Designing a minibinder for a phospholipid transport protein

The target is the phospholipid transport system transporter-binding protein of Nitrosomonas halophila.

Target sequence: MTDGLENSVSVADDQLIVDGPILFENVMRVMQAGVVRIGGRRLEVDFTHVTEVDSSAVSMLLEWLRTAQAKGCQLRLVNLPENLRSLIKLYDVVDLLPLDDRNPS

Starting binder: SKFSKEKKELIKKYLPFIFDEFFASGIKPDAEEILKYIKKLAKDEEEREILVDVAVVAAVFSFLPEERAKDYLKEFLKRLDEFFQ

Every structure and outcome here comes from prediction rather than measurement.

1. Does L35→F leave the binder's predicted affinity intact? No, it actually rises sharply, and this variant becomes the incumbent. In helix 2, leucine rests against target F24 and M28; phenylalanine keeps these and also reaches V27, S56 and S59. The broad ring probably fills this largely nonpolar patch better, although binder A31 loses touch with target S59.

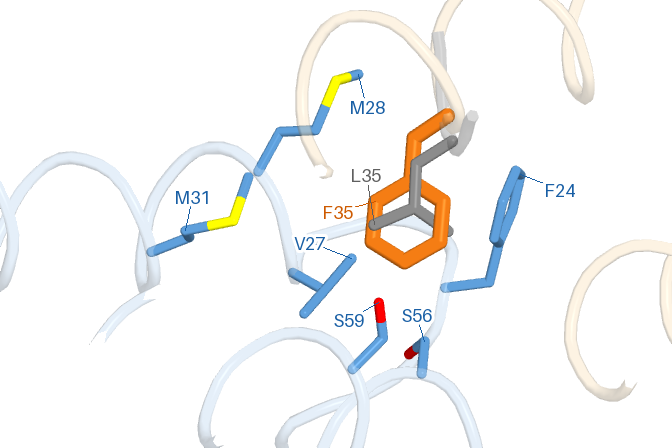
L35→F, with the old side chain gray, the new one orange, and target F24, V27, M28, M31, S56 and S59 blue. Each close-up shows one of several predicted models, with close polar atoms joined by dashes; some don't hold up in repeat predictions, and the text doesn't count them.

2. Are K36→L, I38→P and F76→Y together likely to harm binding? Yes, the predicted harm is severe, and the incumbent stays. Originally, K36 grazes target M28, I38 meets F24 and F76 meets Y91; the variant cannot be placed reliably. Proline may disrupt helix 2, but no substitution is isolated.

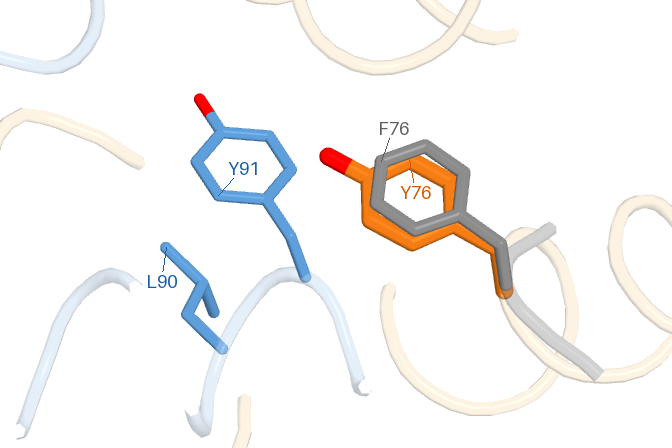
F76→Y beside target L90 and Y91.

3. Does F35→Y reduce predicted binding? Yes, so phenylalanine stays. Tyrosine touches the same target residues, leaving the contacts no help in explaining the drop. Its hydroxyl may be costly to bury in this patch.

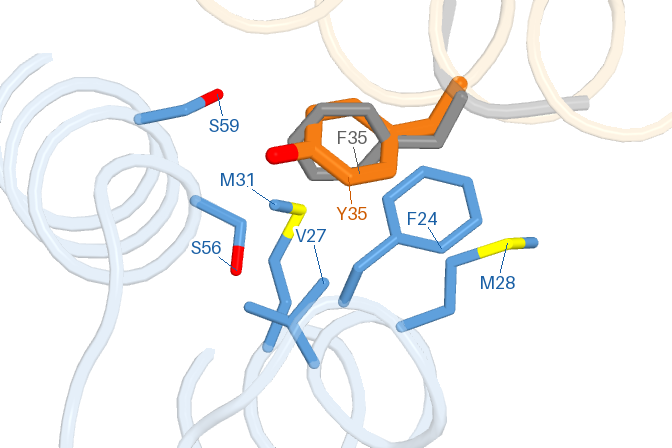
F35→Y among target F24, V27, M28, M31, S56 and S59.

4. Would you keep or drop the variant with D30→T, V52→L and V60→I? Drop it; predicted binding suffers badly. Threonine removes a negative loop charge near target E63. In helix 3, residue 52 keeps target F24 but loses S55 and S56, residue 60 shifts from L96 to V93, and binder V56 leaves target S59. The helix may sit less well, though the cause cannot be assigned.

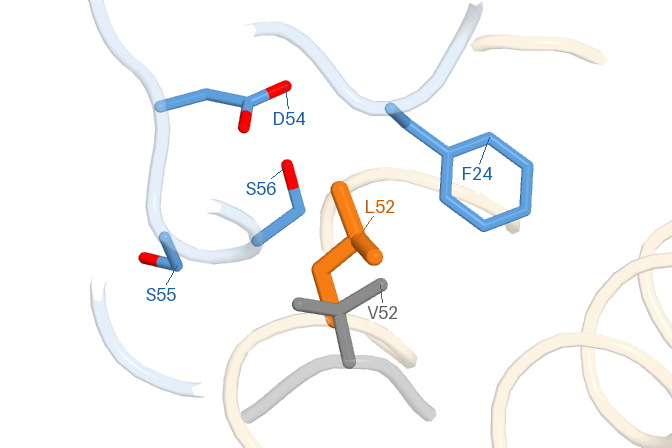
V52→L near target F24, D54, S55 and S56.

5. Please excuse the basic question, but what does R48→L do to predicted affinity? It reduces it, so the incumbent stands. From helix 3, arginine both lies against target F24 and forms a salt bridge with E25. Leucine preserves only the packing, which suggests the charge pair matters, although contacts farther along the helix also shift.

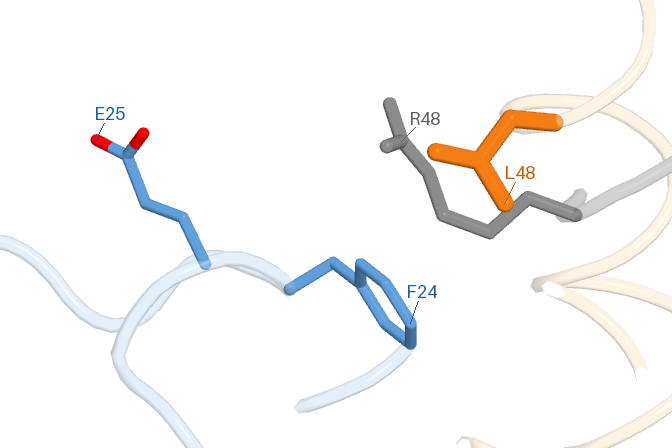
R48→L beside target F24 and E25.

6. Do A31→S, F76→S and F84→H leave predicted affinity intact? No, it plunges, and the variant is discarded. Serine 31 gains a hydrogen bond to target S59 but loses alanine's backbone bond to E63. In helix 4, the replacements give up the phenylalanines' contacts with target Y91 and L90. Losing that nonpolar cover is a plausible cause, though untested alone.

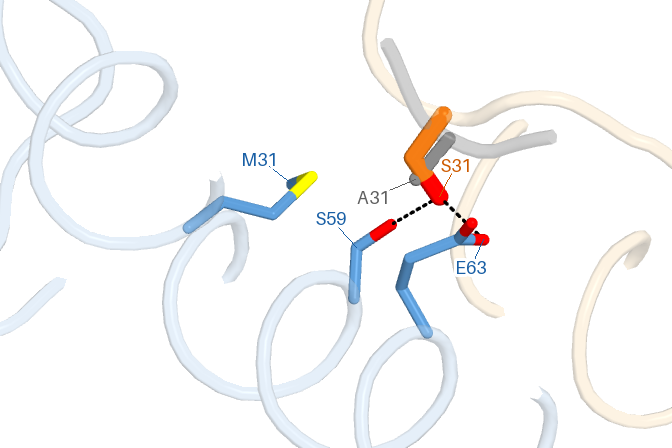
A31→S near target M31, S59 and E63.

7. Is R79→M likely to be harmful to binding? Yes, very harmful by prediction, so arginine stays. In the incumbent, this helix 4 residue donates a hydrogen bond to the backbone of target L90, which methionine's side chain cannot do. That may explain the result, but the new complex is too uncertain to interpret.

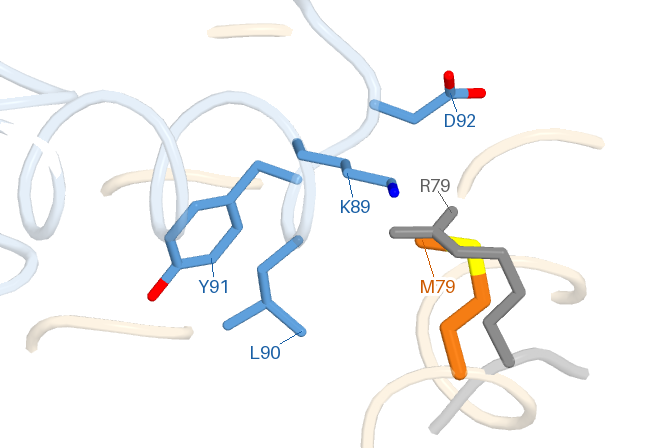
R79→M near target K89, L90, Y91 and D92.

8. Does R48→F reduce predicted binding? Yes, and the incumbent holds. The ring touches target F24 but offers E25 no salt bridge. Binder F35 and I38 also lose F24, while binder E45 picks it up. As with leucine, nonpolar packing seems a poor exchange for the positive charge.

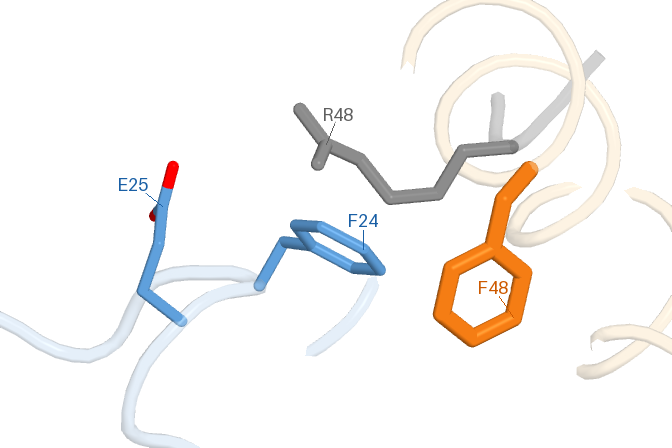
R48→F beside target F24 and E25.

9. Would you keep or drop the variant with E32→M, I38→V and V57→D? Drop it; predicted binding is far weaker. The original residues lie against target M28, F24 and Y91, respectively, and no trustworthy complex emerges after the change. Burying aspartate beside Y91 could be costly, but the other substitutions may contribute.

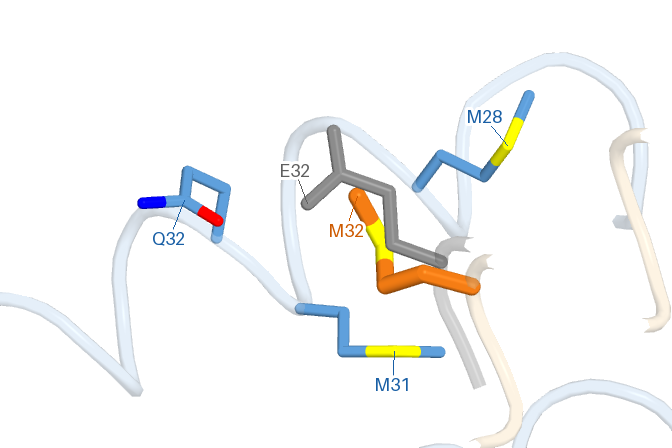
E32→M near target M28, M31 and Q32.

10. Forgive the basic question, but what does D53→T do to predicted affinity? It raises it, making this variant the incumbent. In helix 3, aspartate hydrogen-bonds to target Y91; threonine keeps the bond and also packs against that residue. A neutral side chain with both hydroxyl and methyl groups probably suits the tyrosine better. Binder F35 also gains target M31.

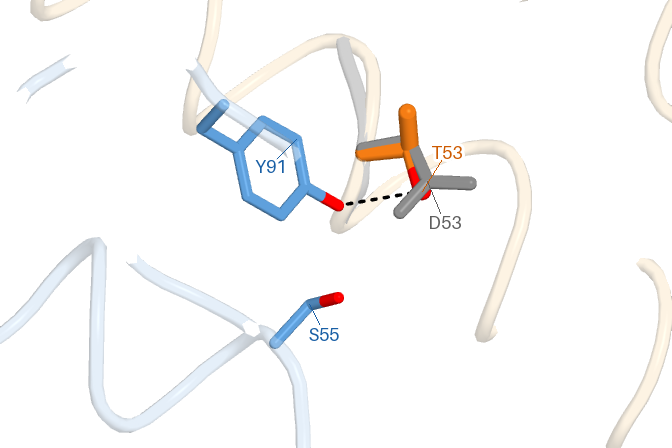
D53→T beside target S55 and Y91.

11. Does E6→I leave predicted affinity intact? Yes, it is about the same, and the incumbent is retained. Neither residue at this helix 1 position makes lasting contact with the target, which probably explains the indifference.

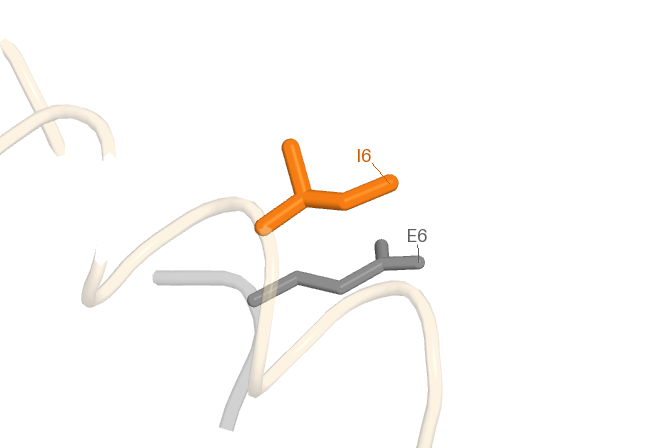
E6→I, with no target residue close enough to draw.

12. Are D30→T, V52→L and A59→L together likely to harm binding? No, they are predicted to help, and all three enter the incumbent. Residue 30 still only brushes target E63 and R66, while residue 52 keeps F24 and S56 but loses S55. In helix 3, leucine 59 adds target S59 to alanine's contact with L62, as binder V56 lets go of S59. Binder P29 gains a backbone hydrogen bond to target R66. Fuller packing at 59 may help, but variant 4, which shares the first two substitutions, also differs at 53 and 60, so the credit remains open.

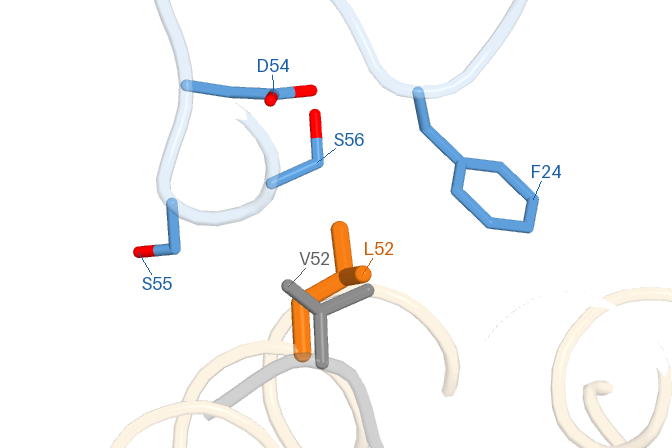
V52→L alongside target F24, D54, S55 and S56.

13. Does L52→I reduce predicted binding? Yes, so leucine stays. Isoleucine keeps target F24 and S56 and even adds S55, but binder F35 loses target M31. Branching nearer the backbone may subtly disturb the fit; touching more residues does not ensure a better design.

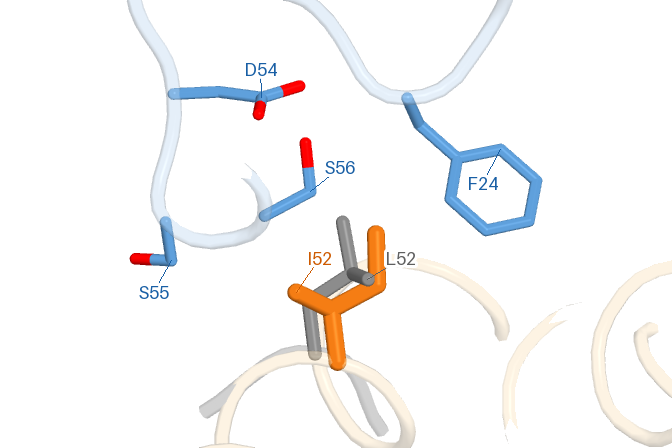
L52→I near target F24, D54, S55 and S56.

14. Would you keep or drop the variant with I38→L, F63→A and F84→V? Drop it; predicted binding suffers. At the end of helix 3, F63 spreads across target L62, L65, R66, Q69 and L96, and alanine abandons them all. Residue 38 now only skims target F24, residue 84 loses L90, and binder V57 loses Y91. Reduced packing probably accounts for the decline, with no single substitution singled out.

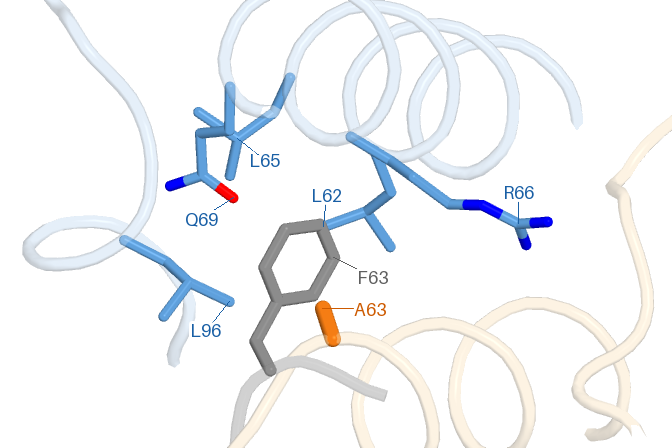
F63→A facing target L62, L65, R66, Q69 and L96.

15. Another basic question: what do E47→M, S62→Q and E66→P do to predicted affinity? They reduce it, and none is carried forward. Binder positions 47 and 66 have no stable target contact before or after. Glutamine 62 hydrogen-bonds to target R66, which serine only grazes. Meanwhile, binder T53 loses its bond to target Y91, L59 loses L62 and F63 loses Q69. Helix 4 gains some packing, so the loss may reflect a shifted fit.

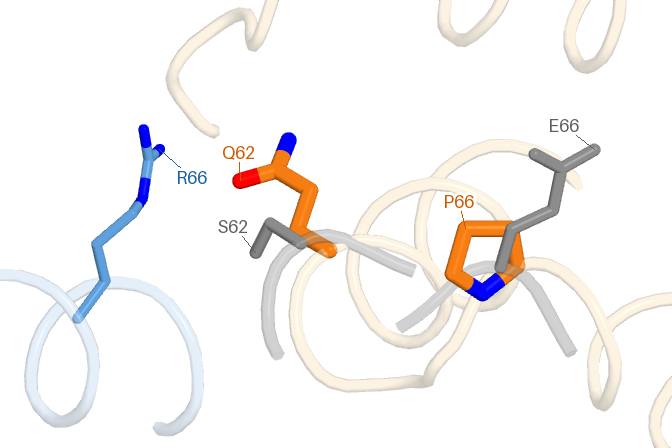
S62→Q and E66→P, with target R66.

16. Do F35→S, L59→Q and V60→W leave predicted affinity intact? No, it falls steeply, and the incumbent remains. Serine keeps only target M28 from the ring's broad footprint. Glutamine adds hydrogen bonds to target S59, and tryptophan presses on L62, V93 and L96, which valine hardly reaches. Given variant 1, the missing ring is a strong suspect, though the other substitutions could also hurt.

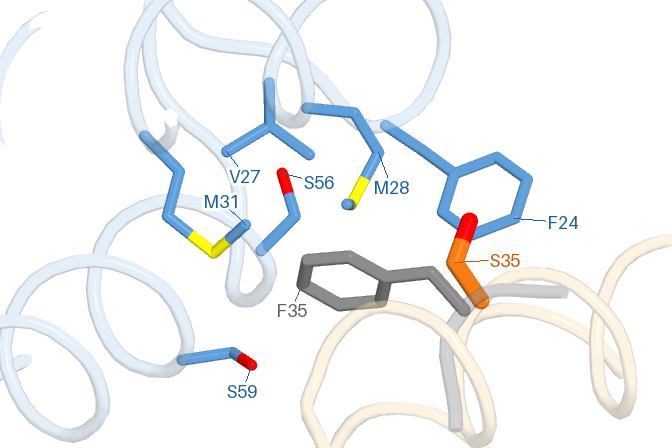
F35→S among target F24, V27, M28, M31, S56 and S59.

17. Is V60→I likely to be harmful to binding? No, it is predicted to be neutral, so valine stays. Isoleucine makes firmer contact with target L62 and V93, and binder V56 regains target S59, but binder F63 loses Q69. These changes may cancel. At least in this background, the substitution does not reproduce the decline of variant 4.

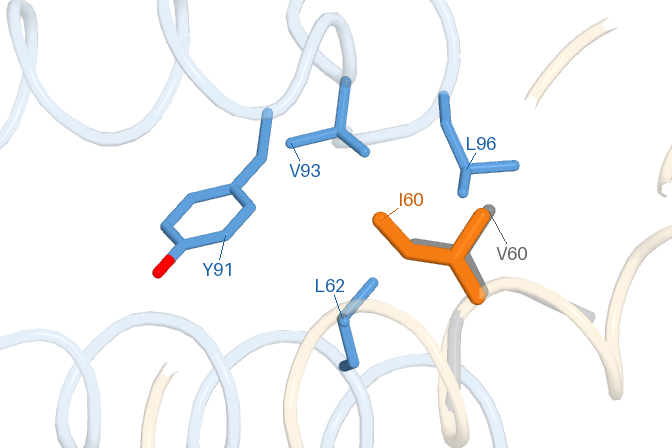
V60→I near target L62, Y91, V93 and L96.

18. Does S62→Q reduce predicted binding? No, it holds about level, and the incumbent is unchanged. Glutamine again bonds to target R66, but binder P29 loses its bond to that residue, apparently an even trade. The decline in variant 15 therefore probably involves E47→M or E66→P.

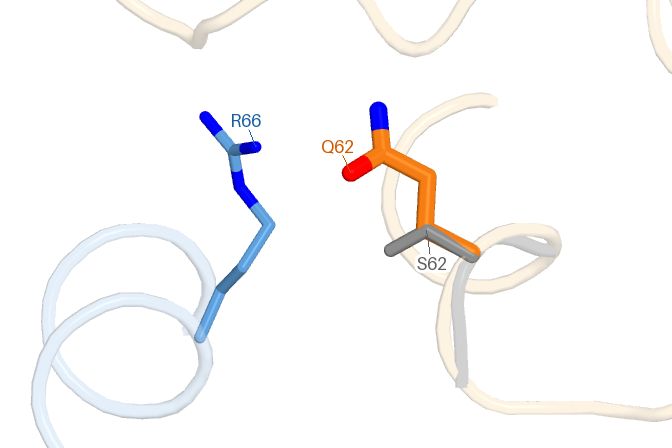
S62→Q beside target R66.

The best design is variant 12, carrying D30→T, L35→F, V52→L, D53→T and A59→L. It is predicted to bind far better than the starting binder, with a confidently modelled interface.

Final binder: SKFSKEKKELIKKYLPFIFDEFFASGIKPTAEEIFKYIKKLAKDEEEREILLTVAVVALVFSFLPEERAKDYLKEFLKRLDEFFQ

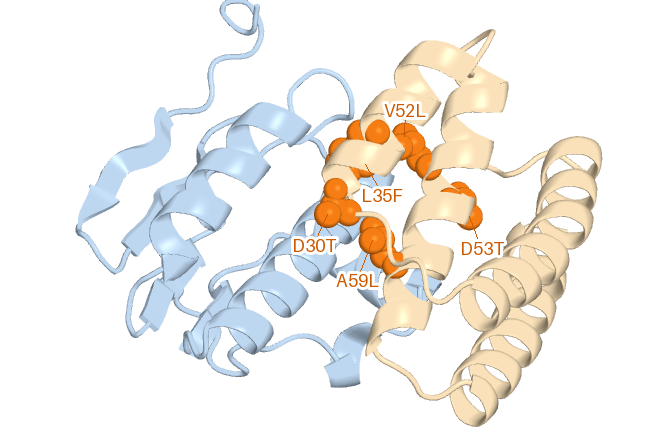
The final complex, with the target pale blue, the binder pale orange, and side chains that differ from the start as orange spheres.

For this target, the predictions favor nonpolar packing supported by a few well-placed polar groups. At binder position 35, they prefer phenylalanine to leucine or tyrosine for covering target F24, V27, M28 and M31. At 52, leucine fares better than isoleucine against target F24. Around target Y91, they favor threonine over aspartate at 53, which can both bond and pack. Arginine is favored at 48, opposite target E25, and at 79, where the earlier models show it bonding to the target's L90 backbone.

Support for the remaining positions comes from grouped substitutions and is less certain: leucine at 59 against target L62, phenylalanine at 63 across the target's L62 to Q69 stretch, and nonpolar residues at 38, 57, 76 and 84 against target F24, Y91 and L90. The predictions discourage replacing either arginine with a nonpolar residue and, more tentatively, shrinking the interface phenylalanines or putting proline in helices. Extra bulk at 60 or a new hydrogen bond at 62 brings no predicted gain, perhaps because each costs a contact elsewhere.